# Mutating a nanobody against the mannitol operon repressor

The target was the mannitol operon repressor of *Pseudomonas syringae*.

Target sequence: MISGQDNDKLRRLINEFHDESDRGCAVITICVLEEKLLELLEARVPKCSASELRNLAPLGRLSLSVDNAYLVGVLSERNRTEFKQLIKIRNMFAHKPLEGLSFLHHDIIHLCSKLILCDMVDELILEDARHRYVCSVVMLYLSLHHELEELERITELPDRGFVFED

Starting nanobody, numbered sequentially along the chain: QVKLQQSGGGLVQPGGSLRLSCAASESSSSFFLAGWYRQAPGNQRELVATILLDAYANYADSVKGRFTISRDNAKNTVYLQMNNLEPGDTAVYYCNLVRPVSSDGVESYWGQGTQVTVSS

Predicted starting complex, target first:
């Protein structure tokens, strides 16, 4: 069960993003999700340095980090797919700065229509693309945080003695 | 164990105003989505307004410009301000609050309903 204190932190973070441009919202929300993903990977793998952790989560390679999180068992297939869809939307905003993109743009609306976590809320179907995007970010963040509380660290393989026979 | 207590309905003349309240009666975790629904006799329940976190409000076309949804996080209370009421707004109004409970699930909580009657 996700605690109210953790949701208050998320609420404050997302509300700080409310006044951002559509591009700012898309870029910064992915940064928040990436930070949570790194917490999951750090909690999952045997104790290691930050530089060793970056072998699983290389800078500039978030989609790869998402795949690695799936492979080490801290990300479900559904959440992997959603995370990648959110990254795709962020990439549109980040890589096409002169095209005047917004959540009212047809291509962005189409990409947001493929998000599925926002549809898990009852009959409150959010037809606004920015609502769908933010709702899916919130759902994914909370899902990742719940997984962080439930996961078990991979046990480091112990050194074994050698046995020699005469 | 979250319980929702609604208040603020009643009888009003066309053109009048009412403010509905929906309070969580126990300490609650974060509700990230809240909404108001209404159901008139013989009709299907319909969405009136939603608010995501504290920022992203959305409204049915029939109430846009007349109704305002808001939240008071300190009181865990959601409001629906209804202005310029019309006979067509007559219905039982229900609040709905949603929170996540697992990686795969949400919990949806409903208030008991509040009658709003608009008649001359």

All structures and outcomes here were computed predictions, not laboratory measurements.

## 1. D54W

The CDR2 mutation D54W ranked lower than the starting design, which remained the reference. Binder Asp54 had hydrogen-bonded to target Asn15. The tryptophan variant could not be placed reliably on the target, so a poor fit for the bulky ring was only a possible explanation.

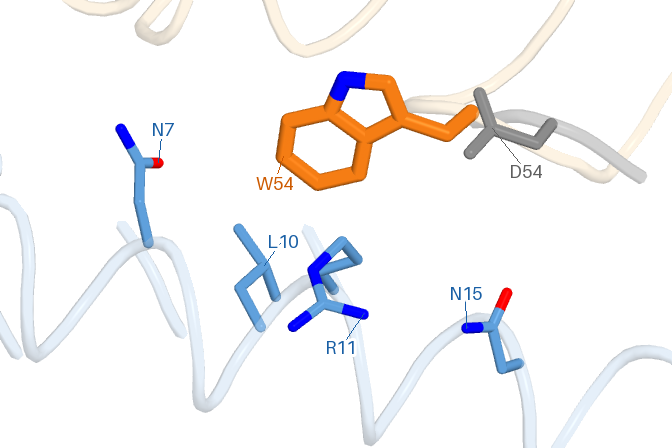
D54W near target Arg11 and Asn15, with the old side chain gray, the new one orange and target residues blue. Throughout, dashed lines are the polar contacts of just the one model drawn; some don't hold up in repeat predictions, and the text doesn't count them.

## 2. S103N

In CDR3, S103N left the ranking about the same and was not kept. Binder Ser103 had made backbone hydrogen bonds with target Arg78 and Ser143, and a hydrogen bond to Glu147. Asparagine only grazed target His146, and binder Val98 lost contact with target Val121. The serine's bonds apparently contributed little.

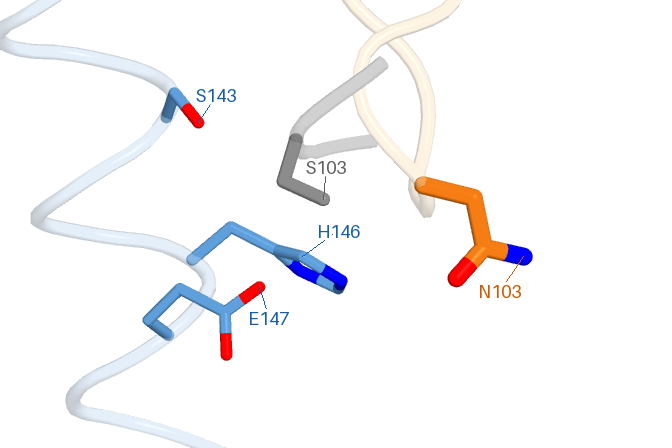
S103N beside target Ser143, His146 and Glu147.

## 3. Y56L

Predicted binding held steady with Y56L in CDR2, and the reference stood. Binder Tyr56 had rested against target His18, His131 and Val134. Leucine gave up His18 but retained the others, suggesting that a smaller nonpolar side chain could do much of the ring's work.

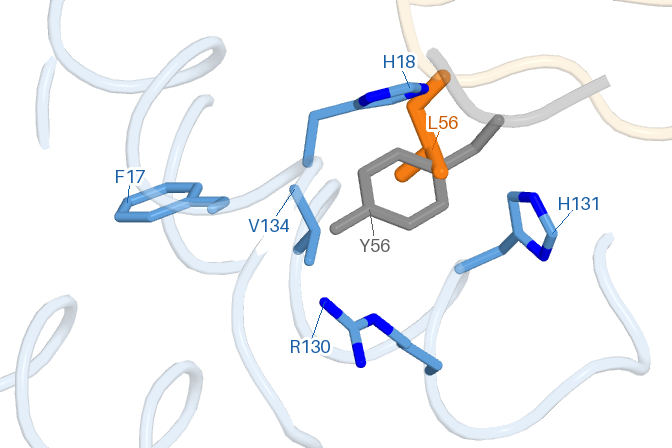
Y56L among target His18, His131 and Val134.

## 4. F32V

The CDR1 variant F32V ranked level with the reference and was set aside. Binder Phe32 had covered target Val138 and Met139, whereas valine met Leu142. Exchanging hydrophobic partners may have preserved the fit, although binder Tyr37 and Thr50 lost their packing against target Glu123 and Leu124, respectively.

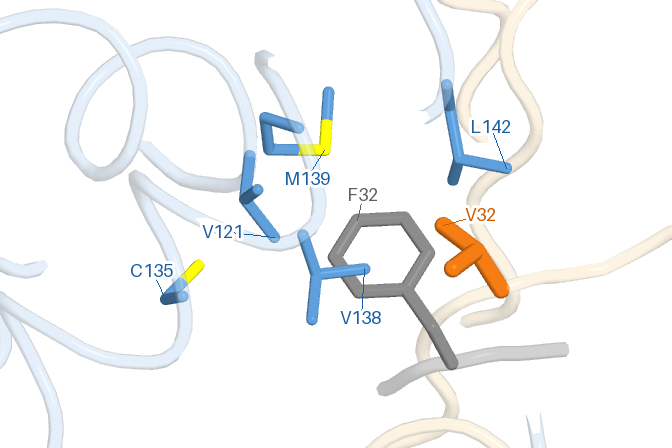
F32V with target Val138, Met139 and Leu142.

## 5. A57L

A57L in CDR2 made little difference to the modelled interaction and was not adopted. Both alanine and leucine merely brushed target His131, so the added hydrophobic surface apparently found nothing to cover. Binder Thr50 also lost contact with target Leu124.

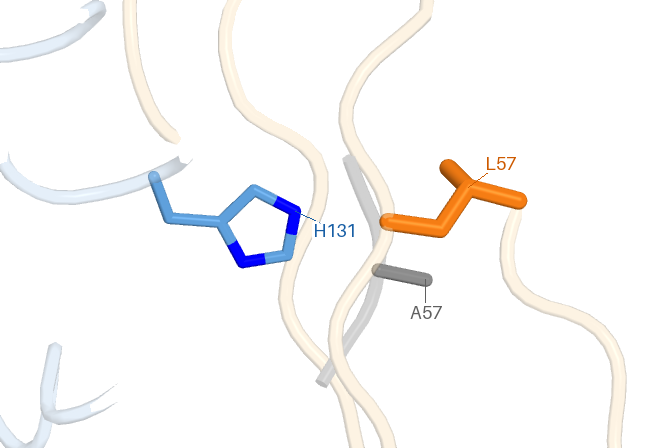
A57L near target His131.

## 6. Y56R

Y56R was predicted to diminish binding and was discarded. The tyrosine's contacts with target His18, His131 and Val134 gave way to an arginine lying against target Arg130. Lost packing and repulsion between positive charges were both plausible causes. The binder also lost Leu52's contact with target Cys135 and Ser103's backbone hydrogen bond with target Arg78.

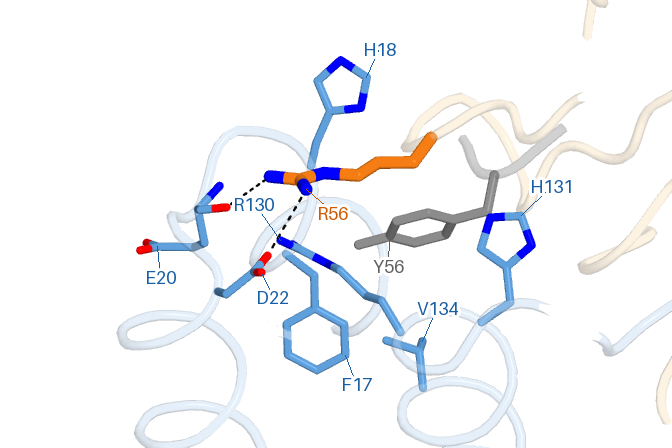
Y56R among target His18, Arg130, His131 and Val134.

## 7. S103G

With S103G, the ranking again hardly moved, and serine was retained. Glycine gave up the hydrogen bonds with target Arg78, Ser143 and Glu147, leaving a marginal contact with His146. Like the asparagine variant, it suggested that a loop residue could look well connected yet be dispensable.

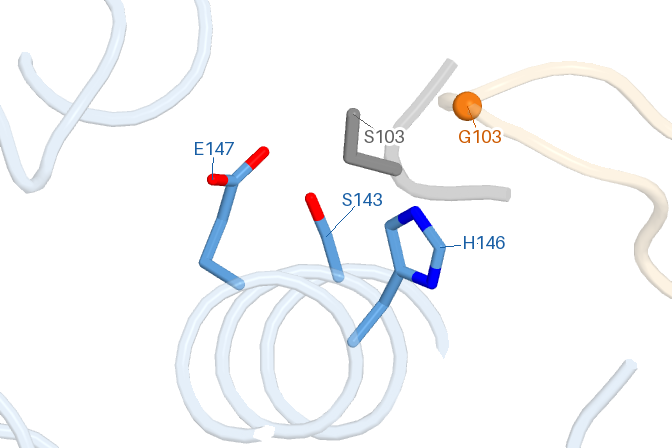
S103G beside target Ser143, His146 and Glu147.

## 8. L52I

L52I in CDR2 was predicted to boost binding and became the reference. Binder Leu52 had touched target Val134 and Cys135; isoleucine kept both and added His131 and Val138 along the same helix. Binder Thr50 also gained a hydrogen bond to target His131. Isoleucine is the same size as leucine but branches nearer the backbone, so the gain probably came from a shape better matched to the helix face.

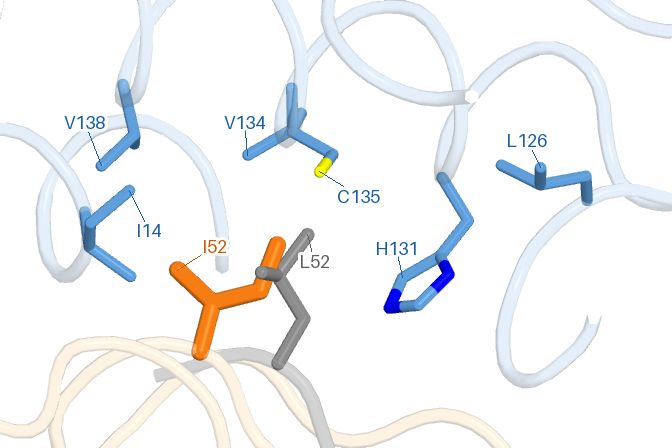
L52I against target His131, Val134, Cys135 and Val138.

## 9. Y56W and N58H

The CDR2 mutations Y56W and N58H together ranked higher, and both joined Ile52 in the reference. In the previous reference, binder Tyr56 had contacted target Ile14, Arg130, His131 and Val134, with a hydrogen bond to Arg130. Tryptophan instead lay against target Phe17, His18, Cys25 and Val134, a largely nonpolar surface suited to a broad ring.

At binder position 58, histidine replaced asparagine's hydrogen bond to target Asp128 with packing and stayed against His131. Binder Ser30 gained a backbone hydrogen bond with target Asn7. Neither mutation could be credited alone.

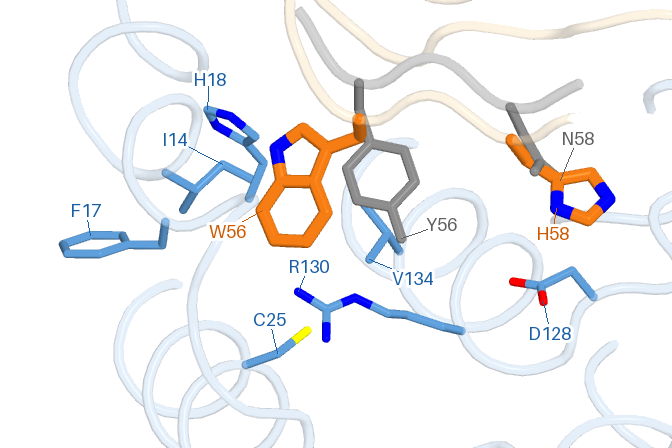
Y56W and N58H with target Phe17, His18, Cys25, Asp128 and Val134.

## 10. D54E and S108D

Combining D54E in CDR2 with S108D in CDR3 made the modelled interaction far weaker, and neither was kept. Binder Glu54 preserved the salt bridge with target Arg11 and still hydrogen-bonded to Asn15, but lost aspartate's packing against Arg11. Binder Ser108 had skimmed target Glu123, while Asp108 found no stable partner.

Elsewhere, binder Ser30 lost its bond with target Asn7, though binder Ala55 and Trp56 gained contacts. The longer acid at 54 or a new negative charge near target Glu123 might have been unfavorable, but the contacts did not explain so large a drop.

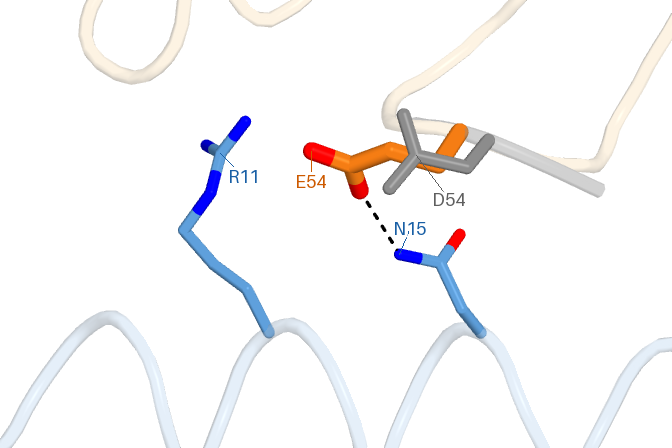
D54E beside target Arg11 and Asn15.

## 11. S29W and H58N

S29W in CDR1, paired with the reversion H58N, ranked worse and left the reference unchanged. Binder Ser29 had formed backbone hydrogen bonds with target Asn7 and Arg11; tryptophan simply leaned on Asn7. Binder Asn58 only loosely approached target Asp128 and His131, where histidine had packed. Binder Leu33 and Tyr37 also lost their packing against target Leu124. Either mutation could have been responsible.

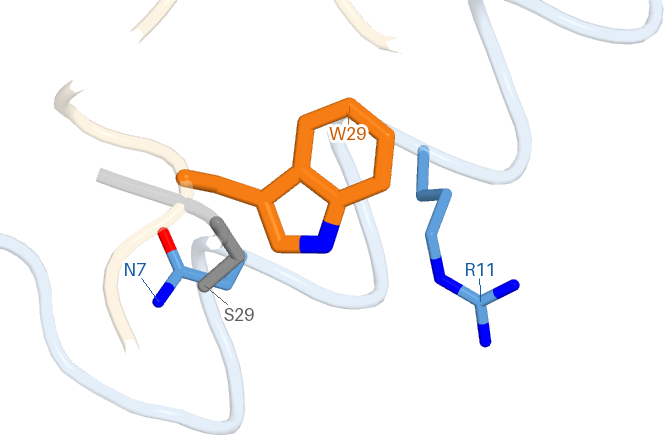
S29W near target Asn7 and Arg11, with the old binder superimposed on the new pose.

## 12. W56R

W56R ranked far lower and was dropped. Arginine formed a salt bridge with target Asp22, but sat against the like-charged Arg130 and abandoned tryptophan's contacts with Phe17, His18, Cys25 and Val134. Other contacts shifted across the interface. The new ion pair apparently could not compensate for the missing ring and nearby repulsion.

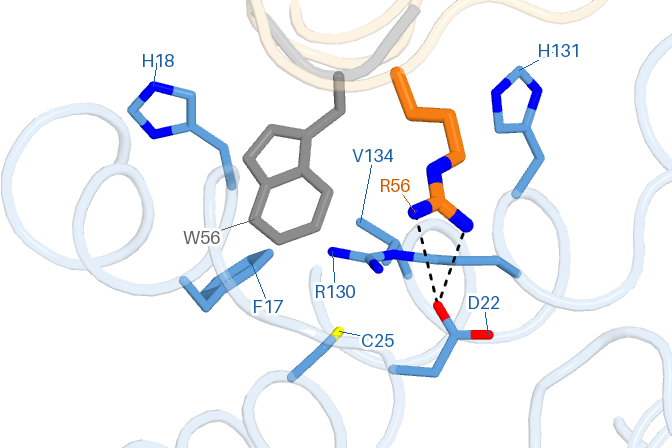
W56R among target Phe17, His18, Asp22, Cys25 and Arg130.

## 13. S30D

The CDR1 mutation S30D left predicted binding essentially unchanged and was not carried forward. Serine and aspartate both made a backbone hydrogen bond with target Asn7, an interaction that seemed indifferent to this change of side chain.

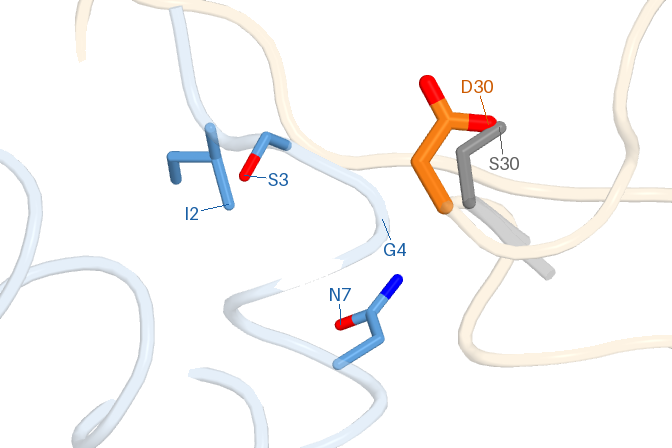
S30D near target Ile2, Gly4 and Asn7.

## 14. W56D

The modelled interaction became far weaker with W56D, so tryptophan stayed. Aspartate offered only a backbone hydrogen bond with target His131 in place of the ring's packing, and binder Ser30, Leu33 and Ala55 also lost contacts. Because both charges had now fared poorly at position 56, while leucine had matched tyrosine, loss of nonpolar packing was a likelier common cause than repulsion alone.

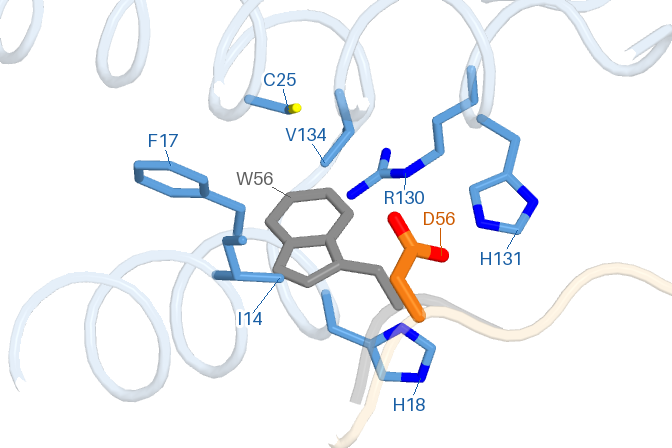
W56D among target Phe17, His18, Cys25, His131 and Val134.

## 15. L53Y and D54Y

The adjacent CDR2 mutations L53Y and D54Y were predicted to diminish binding greatly and were rejected. Binder Tyr53 kept leucine's contacts with target Leu10, Arg11 and Ile14, reached Val138 and hydrogen-bonded to Asn7. Binder Tyr54 still touched target Arg11, but without the salt bridge or the bond with Asn15, and binder Ser29 lost its bond with that arginine. These polar losses may have outweighed the added packing, although the pair did not isolate either mutation.

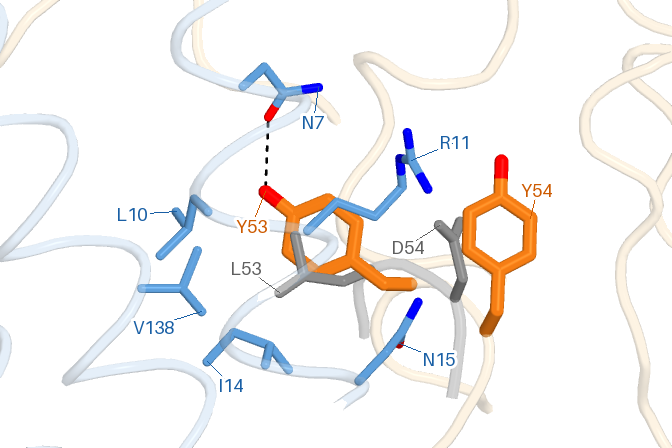
L53Y and D54Y with target Asn7, Leu10, Arg11, Ile14 and Asn15.

## 16. P100M

P100M in CDR3 ranked far higher and became the reference. Binder Pro100 had contacted target Ile2 and Leu142; methionine lay along Met139, Leu142 and Ser143. Its flexible, nonpolar side chain probably followed this helix more closely, and removing proline may also have freed the loop. Binder Ser103 gained packing against target Ser143. The improvement came despite the loss of a salt bridge between binder Asp104 and target Arg78.

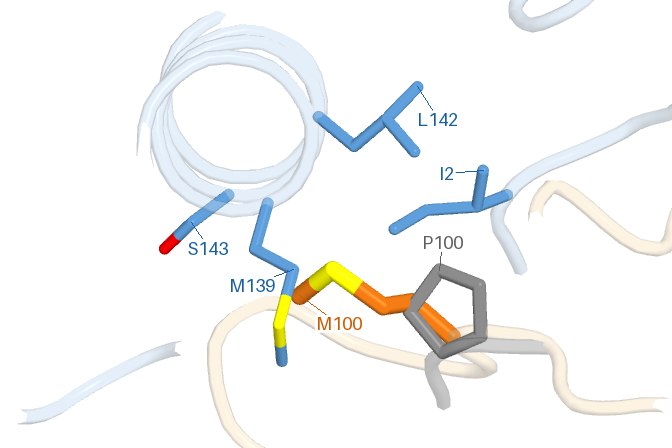
P100M with target Ile2, Met139, Leu142 and Ser143.

## 17. F31L

F31L in CDR1 weakened the modelled interaction and was not retained. Binder Phe31 had made a backbone hydrogen bond with target Arg11, whereas leucine had no persistent target contact. Binder Ser30 lost its bond with target Asn7, and other CDR contacts rearranged. Leucine has the same backbone groups, so the ring may have acted indirectly by holding the loop in shape.

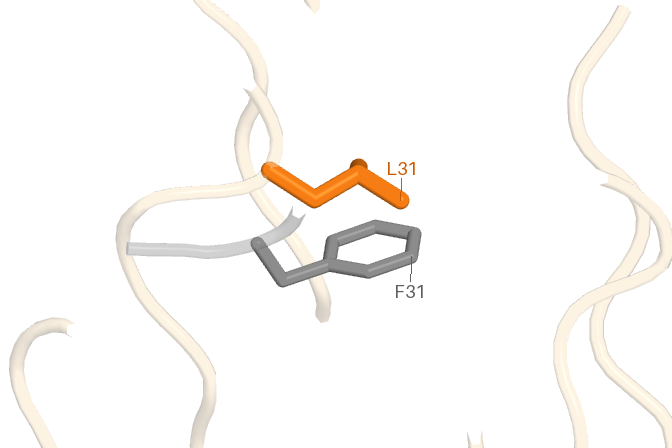
F31L, with no target residue close enough to be drawn.

## 18. S28V

S28V in CDR1 ranked about the same, and the reference was kept. Both residues made only glancing contact with target Arg11, consistent with a peripheral position. Binder Phe32 gained a contact with target Cys135 without evident benefit.

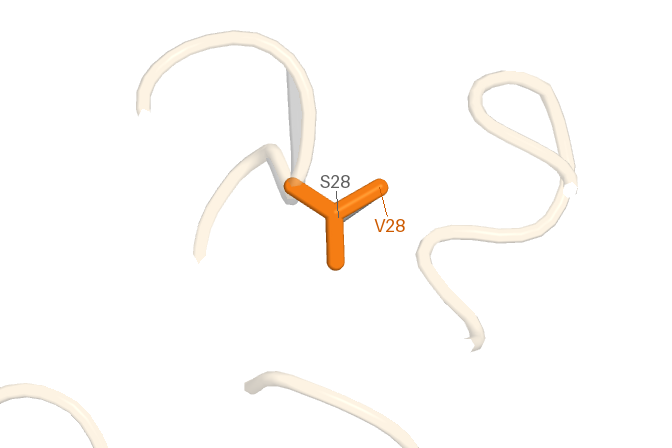
S28V, with no target residue near enough to appear.

## The final design and what the target favored

The best design carried L52I, Y56W, N58H and P100M. It ranked far higher than the starting nanobody, and its interface was predicted with confidence.

Final sequence: QVKLQQSGGGLVQPGGSLRLSCAASESSSSFFLAGWYRQAPGNQRELVATIILDAWAHYADSVKGRFTISRDNAKNTVYLQMNNLEPGDTAVYYCNLVRMVSSDGVESYWGQGTQVTVSS

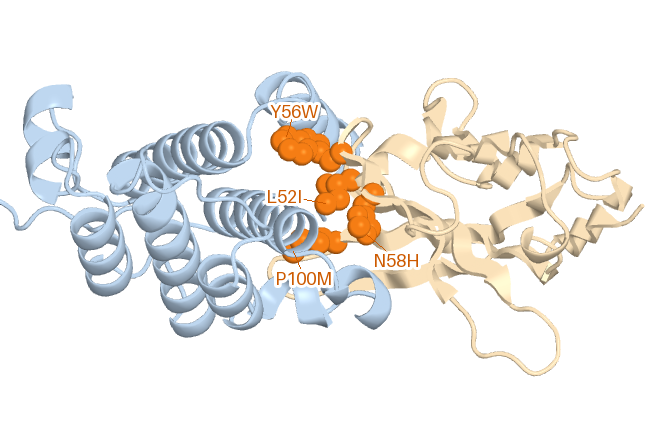
The final complex, with the target pale blue, the binder pale orange and side chains that differ from the start as orange spheres.

The predictions favored well-fitted nonpolar side chains along the target helix from His131 to Ser143: a β-branched isoleucine at binder position 52 and a flexible methionine at 100. At binder position 56 they favored a large, uncharged ring against target Phe17, His18, Cys25 and Val134, although tryptophan's advantage over tyrosine was seen only together with binder His58. Beside this packing, they favored keeping the short, acidic binder Asp54 against target Arg11 and Asn15, and keeping binder Phe31, possibly as a support for CDR1.

Binder positions 28, 30, 32, 57 and 103 tolerated the mutations tried but gained nothing from them. The predictions argued against either charge at 56, a bulky aromatic at 54 and leucine at 31, and against giving up broad nonpolar packing for an isolated salt bridge.